Interviewer: The target is an RND transporter from Pseudomonadota: MKKLIPLLAALALATPLYAQPVTPPAVQSSAMSEGVVRKIDVANGKITLRHGPLVNLDMPPMTMVFRVQPPALLSGIKVGDKVKFHVEQIDGTYTVTAIQAAP

The starting binder is a nanobody: EVQVVESGGGLVQPGGSLRLSCAASGFTGSTSDIMRGWYRQAPGNQHERVAIITSEDYTYYPDSVKGRFTISRDNAKNTGYLQMNSLKSEDTAVYYCAANQVLVDGKLYWGQGTQVTVSS

The predicted pose of the binder on its target:
């Protein structure tokens, strides 16, 4: 009968305890990362990105150079672009395997 | 030739402390542009990263070591460090330093490892 007033206790069940998940879902490692293009080296198949977190690699935000495989992924990408991309470690080298410009 | 060499491993009792060092050489350019990480591997397990320090001095740790391990670096000595406190038996592993010159390429250079054993 007065369930609406006790259902304000659902407010307590939506408490900050659930707003801070202990671990992110590792199974979603295919998520695209975000960054800004700082430099492109087409001849050597490299890109320098100022990137946000790389969740699949548990890597913090930073600016670093990546190998790009295949190098053709750089077509249409220019310095200053905001991008979404995926990075893997291939043969000991951090490698962009997917990249696209983001609006 | 780039070289990365770990030192400071050893045998320690539970609750004890160790400080690992990671000396790097052969990188071209500024030592401030080197990202460093510490990884460990126990027999039968995959590598686990236990600390990373970016070229901008941001540090990150997994929950298994957060609050107990501290990564740092001394750019003048081209050396990184891992301070390990409140050690537990499950911290027993070979510890590897890895380094990347972040403005050169995506290559990660590894040392040979140093054994850390936490036992009564």
């Amino acid at each position: 009968m007065k369930k609406l007033i006790p259902l304000l206790a659902a407010l307590a069940l939506a408490t900050p305890l659930y707003a801070q998940p202990v671990t992110p879902p590792a199974v979603q490692s295919s998520a695209m990362s975000e960054g800004v293009v700082r430099k492109i080296d087409v001849a050597n198949g490299k890109i320098t990105l100022r990137h946000g977190p790389l969740v699949n690699l548990d890597m913090p935000p930073m600016t670093m150079v990546f190998r790009v495989q295949p190098p053709a992924l750089l077509s249409g990408i220019k310095v200053g672009d905001k991008v979404k991309f995926h990075v893997e470690q291939i043969d000991g080298t951090y490698t962009v395997t997917a990249i696209q410009a983001a609006p | 030739e780039v070289q990365v060499v770990e030192s400071g491993g050893g045998l320690v009792q539970p609750g004890g402390s160790l400080r690992l060092s990671c000396a790097a050489s052969g990188f071209t350019g500024s030592t401030s542009d080197i990202m460093r990480g510490w990884y460990r591997q126990a027999p039968g397990n995959q590598h686990e990263r236990v600390a990373i320090i970016t070229s901008e001095d941001y540090t990150y740790y997994p929950d298994s070591v957060k609050g107990r391990f501290t990564i740092s670096r001394d750019n003048a000595k081209n050396t990184g460090y891992l301070q390990m406190n409140s050690l537990k038996s499950e911290d027993t592993a070979v510890y590897y330093c890895a380094a990347n010159q972040v403005l050169v390429d995506g290559k990660l250079y590894w040392g040979q490892g140093t054994q850390v054993t936490v036992s009564s």

Designer: Every structure here is a computed model of binder and target together, and every outcome is predicted from those models rather than measured.

Interviewer: Take L108K, numbering sequentially along each chain. The binder's Leu108, in CDR3, rests against target Tyr94 and shares a backbone hydrogen bond with Gly92. Would this variant outcompete our reference, the starting design?

Designer: No, it is predicted to lose. Lysine keeps both contacts and adds hydrogen bonds to target Gln89 and Tyr94. Elsewhere, binder Glu56 gains a salt bridge to target Arg50, and binder Leu103 meets Thr63. These gains don't explain the loss, but partly burying a charge may cost more than they repay.

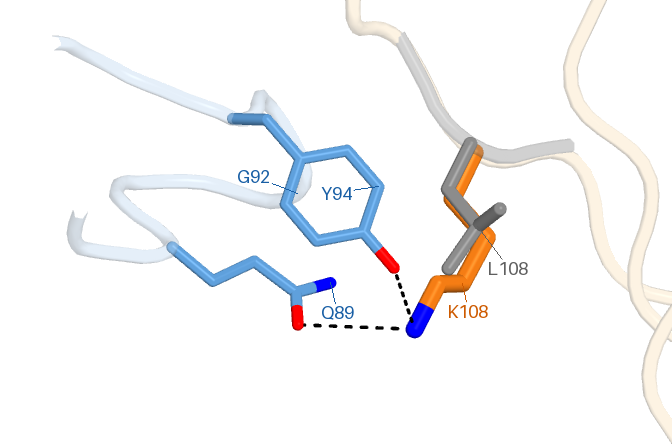
L108K beside target Gln89, Gly92 and Tyr94, with the old side chain gray, the new one orange and target residues blue. Here and below, any dashes link polar atoms that lie close in one sampled model; the discussion ignores those that don't recur across predictions.

Interviewer: L108H replaces the same leucine against Tyr94. Is the effect on affinity positive, negative or null?

Designer: Negative, by prediction. The variant has no reliable pose, so its contacts are unknown. Histidine may be too polar to stand in for leucine on that ring.

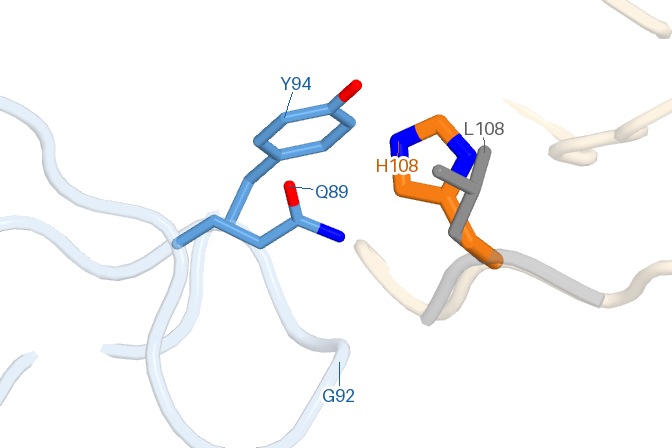
L108H laid onto the reference pose, with target Gln89, Gly92 and Tyr94.

Interviewer: Gly106, in CDR3, pairs its backbone with that of target Tyr94. What does G106Y do to complex formation?

Designer: It is predicted to leave it about the same, so glycine stays. Tyrosine keeps the backbone bond and lies against target Lys46, Phe66, Arg67 and Thr93. Other binder residues gain packing too, but Val104 loses its backbone hydrogen bond to target Lys46. The gains and the loss may cancel.

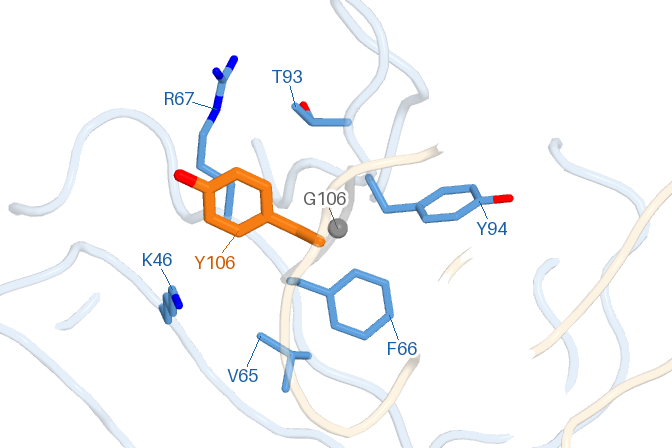
G106Y, with the old binder laid onto the new pose, among target Lys46, Val65, Phe66, Arg67, Thr93 and Tyr94.

Interviewer: Would G106Q, at that same backbone-paired glycine, outcompete the reference?

Designer: No, I expect it to lose. No dependable pose emerges to show why. Perhaps glutamine gives up glycine's flexibility without an aromatic ring's packing to compensate.

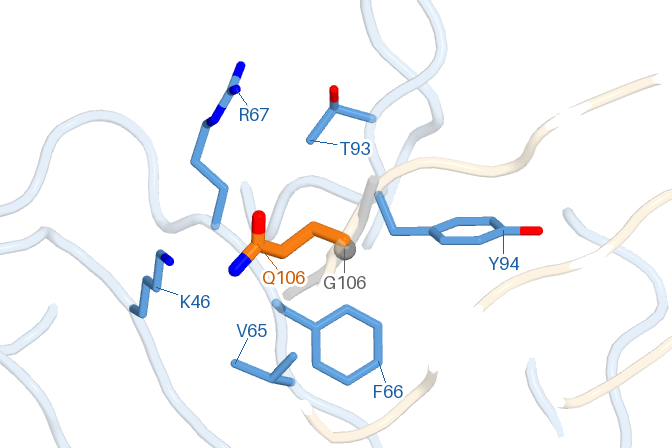
G106Q with target Lys46, Val65, Phe66, Arg67, Thr93 and Tyr94.

Interviewer: Consider I52V, N100D and V102I together. Ile52, in CDR2, sits on target Pro60. In CDR3, Asn100 grazes target Met64, while Val102 presses on it and pairs backbones with Val65. Is their effect positive, negative or null?

Designer: Strongly negative for predicted affinity, with no trustworthy pose. A charge near the nonpolar Met64 could be costly, as could a shorter side chain on Pro60, but no single change can be blamed.

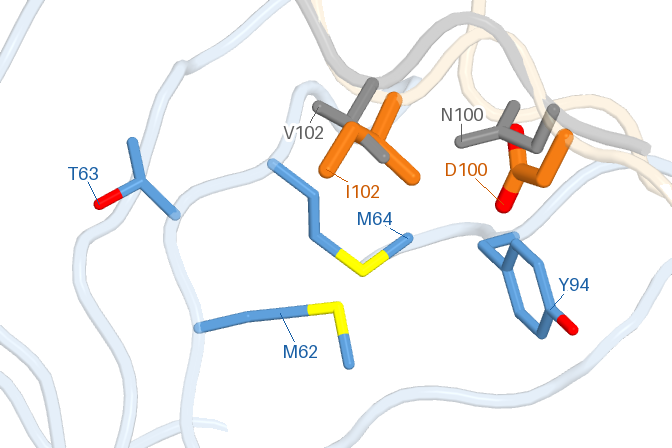
V102I and N100D with target Met62, Thr63, Met64 and Tyr94.

Interviewer: Predict complex formation for V102Y alone, replacing the valine on Met64.

Designer: It is predicted to be disfavoured. Tyrosine keeps the Val65 backbone bond and spreads over target Met62, Thr63 and Met64, but the binder's Met35, in CDR1, loses contact with target Met59. The bulky ring may disturb the fit around these methionines.

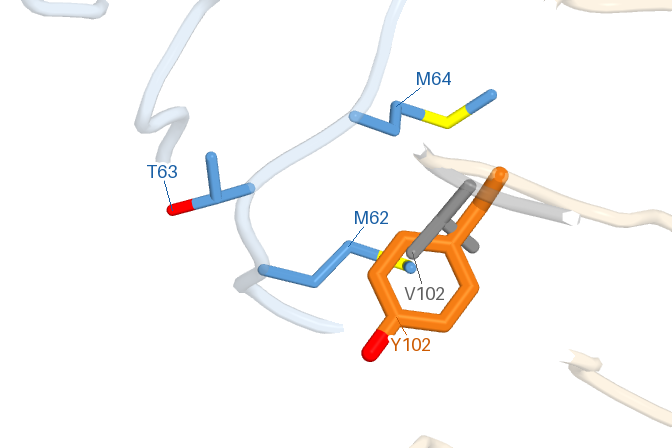
V102Y with target Met62, Thr63 and Met64.

Interviewer: G106N returns to the glycine bonded to target Tyr94. Would it beat the reference?

Designer: No, it is predicted to fall behind, and its pose is too uncertain to read. Since tyrosine is tolerated, size alone seems an unlikely cause. Both amides may bring polar groups that find no good partner.

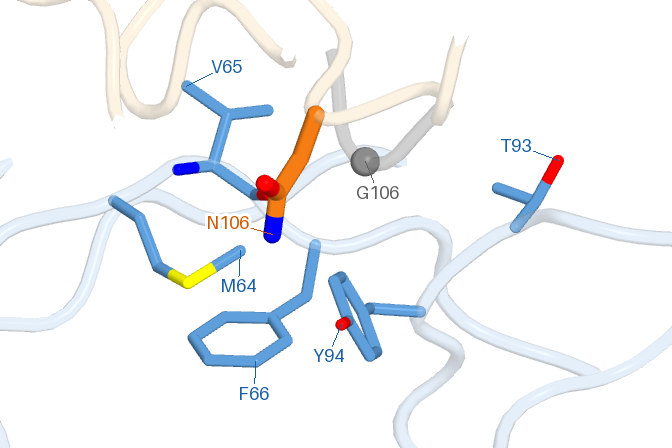
G106N laid onto the reference pose, with target Met64, Val65, Phe66, Thr93 and Tyr94.

Interviewer: Lys107, in CDR3, only brushes target Asp91, Gly92 and Thr93. Does K107E raise affinity, lower it or leave it alone?

Designer: It lowers predicted affinity. Glutamate still skims Gly92 and Thr93 but no longer Asp91. Reversing the charge probably turns a loose attraction to that aspartate into repulsion, which needs no close contact.

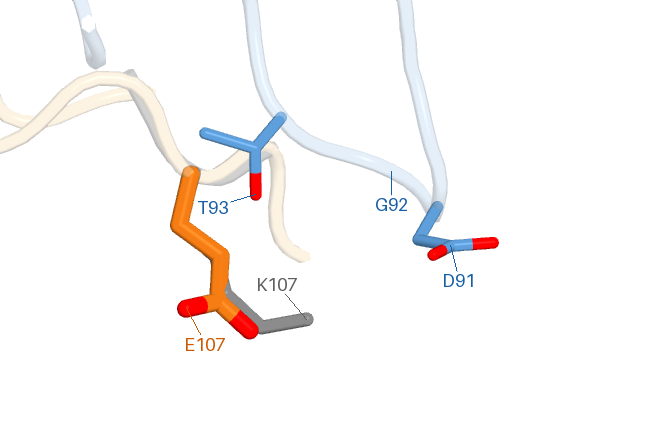
K107E with target Asp91, Gly92 and Thr93.

Interviewer: N100M replaces the asparagine that just reaches target Met64. What happens to complex formation?

Designer: It is predicted to be strongly favoured, and this variant becomes the reference. Met100 nestles against both Met64 and Tyr94 of the target. A flexible, nonpolar side chain likely fills space between these two strand residues that the short, polar asparagine leaves open.

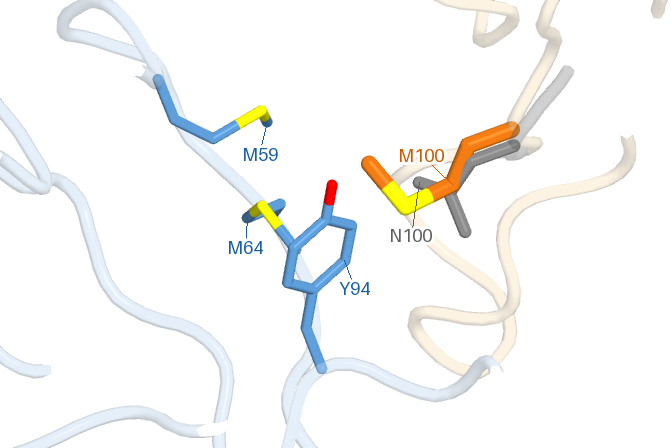
N100M with target Met59, Met64 and Tyr94.

Interviewer: Leu103, in CDR3, makes only glancing contact with target Thr48, Thr63 and Val65. Would L103F outcompete the new reference?

Designer: Yes, it is predicted to, so Phe103 joins Met100 in the reference. The ring settles onto Thr48 and Thr63. Each threonine offers a methyl group, and a broad aromatic face probably covers them better than leucine does.

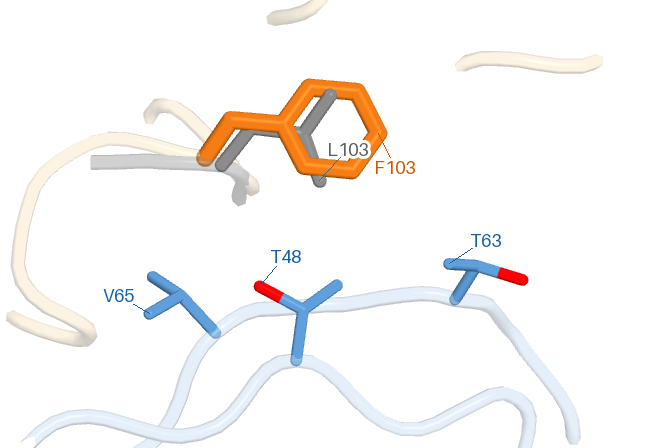
L103F, with the old binder laid onto the new pose, beside target Thr48, Thr63 and Val65.

Interviewer: Arg36, in CDR1, has no lasting contact with the target. Is R36W positive, negative or null for affinity?

Designer: Essentially null in the prediction, and arginine stays. Tryptophan doesn't engage the target either, which probably explains why such different chemistry matters so little.

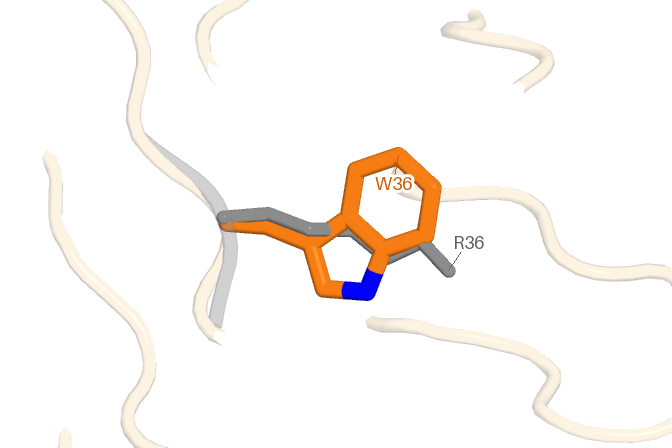
R36W, with the old binder laid onto the new pose and no target residue near enough to draw.

Interviewer: L108N changes the leucine that contacts target Tyr94 and Gly92. How does complex formation respond?

Designer: It is predicted to be disfavoured. Like lysine, asparagine keeps those contacts and hydrogen-bonds to Gln89 and Tyr94. Binder Lys107 gains a bond to the backbone of target Asp91, while Phe103 comes off target Thr48. The new hydrogen bonds may merely replace bonds to water, whereas leucine buries nonpolar surface.

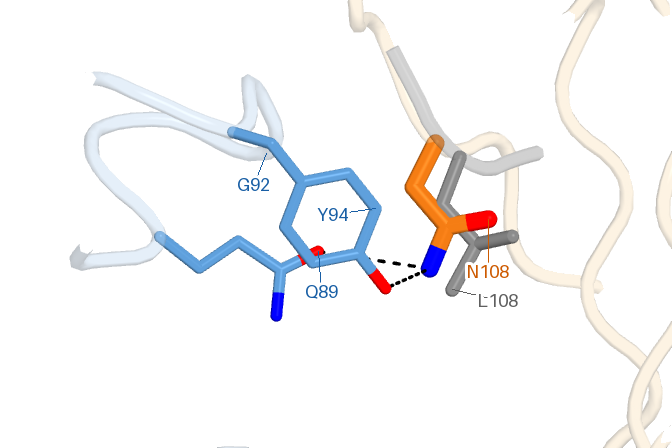
L108N with target Gln89, Gly92 and Tyr94.

Interviewer: Asp105, in CDR3, lightly touches target Lys46, Val65 and Thr93. Would D105Q win against the reference?

Designer: No, it is expected to lose. The binder shifts, and glutamine stays near Val65 and Thr93 but leaves Lys46, while binder Lys107 leans onto target Gly92. Removing the negative charge probably sacrifices an attraction to Lys46.

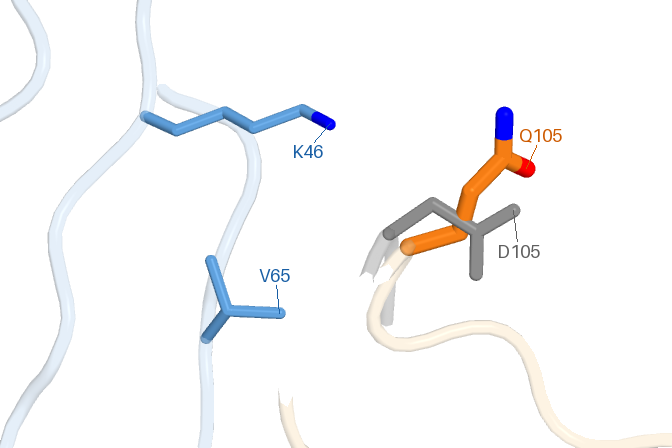
D105Q with target Lys46 and Val65.

Interviewer: Now take M35F, L108V and Y109D. Met35 lies on target Met59 and Met62, Leu108 contacts Tyr94 and Gly92, and Tyr109, in CDR3, has no consistent partner. Positive, negative or null?

Designer: Negative for modelled affinity. Phe35 and Val108 keep the same partners, and Asp109 finds none, but the pose moves and Phe103 loses target Thr48. Altered side-chain shapes may reseat the binder, though the three effects can't be separated.

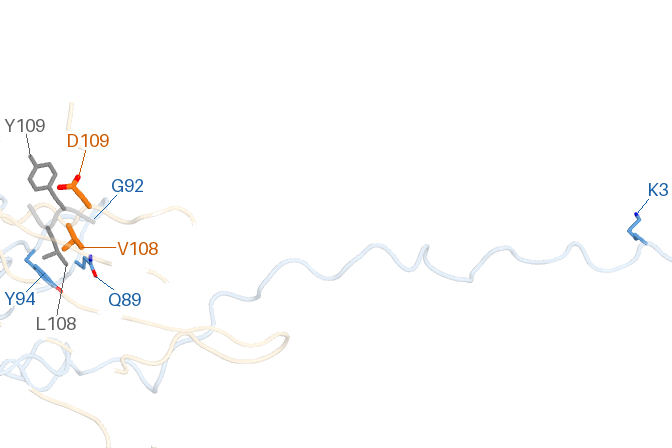
L108V and Y109D with target Lys3, Gln89, Gly92 and Tyr94.

Interviewer: Consider E56L, Y60E and V102E. In CDR2, Glu56 has no stable target contact, and Tyr60 rests on target Pro60 and Pro61. Val102 contacts target Met64 and Val65. What do you predict for complex formation?

Designer: It is predicted to be favoured, and all three changes enter the reference. Leu56 makes no regular contact. Glu60 still touches Pro60, though it sits near the like charge of target Asp58. Glu102 keeps the Val65 backbone bond and now lies along Met62. Meanwhile, binder Tyr58 settles onto both prolines and Phe103 onto Val65. That added packing may outweigh the repulsion, but the credit belongs to the set.

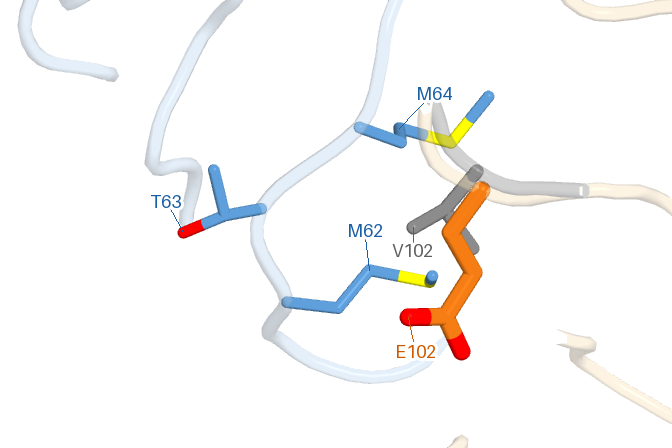
V102E with target Met62, Thr63 and Met64.

Interviewer: Y58I replaces that CDR2 tyrosine on target Pro60 and Pro61. Would it outcompete the reference?

Designer: Plausibly not; they are predicted to be evenly matched, so tyrosine stays. Isoleucine only grazes the prolines, which suggests that the ring's packing is not essential.

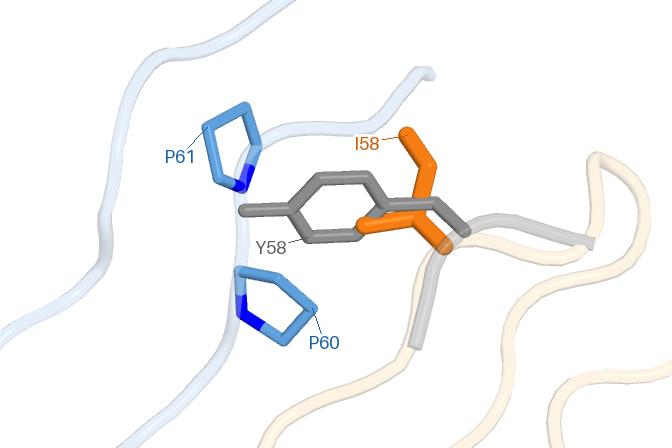
Y58I with target Pro60 and Pro61.

Interviewer: Which design ranks best overall?

Designer: The one carrying E56L, Y60E, N100M, V102E and L103F. It is predicted to bind far better than the start, with a confidently modelled interface: EVQVVESGGGLVQPGGSLRLSCAASGFTGSTSDIMRGWYRQAPGNQHERVAIITSLDYTEYPDSVKGRFTISRDNAKNTGYLQMNSLKSEDTAVYYCAAMQEFVDGKLYWGQGTQVTVSS

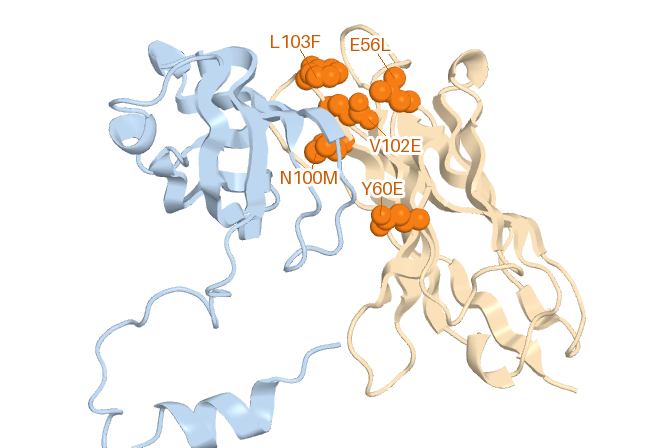
The whole final complex, with the target pale blue, the binder pale orange and side chains that differ from the start as orange spheres.

Interviewer: What does this target want from a binder?

Designer: The predictions favour a CDR3 that combines backbone hydrogen bonds with nonpolar packing. The backbones of binder positions 102, 104, 106 and 108 bond to target Val65, Lys46, Tyr94 and Gly92, respectively. The best-supported side chains are methionine at 100 against Met64 and Tyr94, phenylalanine at 103 over Thr63 and Val65, and leucine at 108 on Tyr94. At the edge, complementary charges are favoured: Asp105 near target Lys46, and Lys107 near target Asp91.

Outside CDR3, binder Met35 covers target Met59 and Met62, and framework Arg49 forms a salt bridge with target Asp58. In CDR2, Ile52, Thr54 and Tyr58 cover the target's stretch from Pro60 to Met62. These roles rest mostly on modelled contacts, and position 58 also accepts isoleucine.

The predictions argue against polar replacements at 108, even those that add hydrogen bonds, and against amides at 106, where glycine or tyrosine serves. They also disfavour tyrosine at 102, neutralising Asp105 and reversing the charge of Lys107.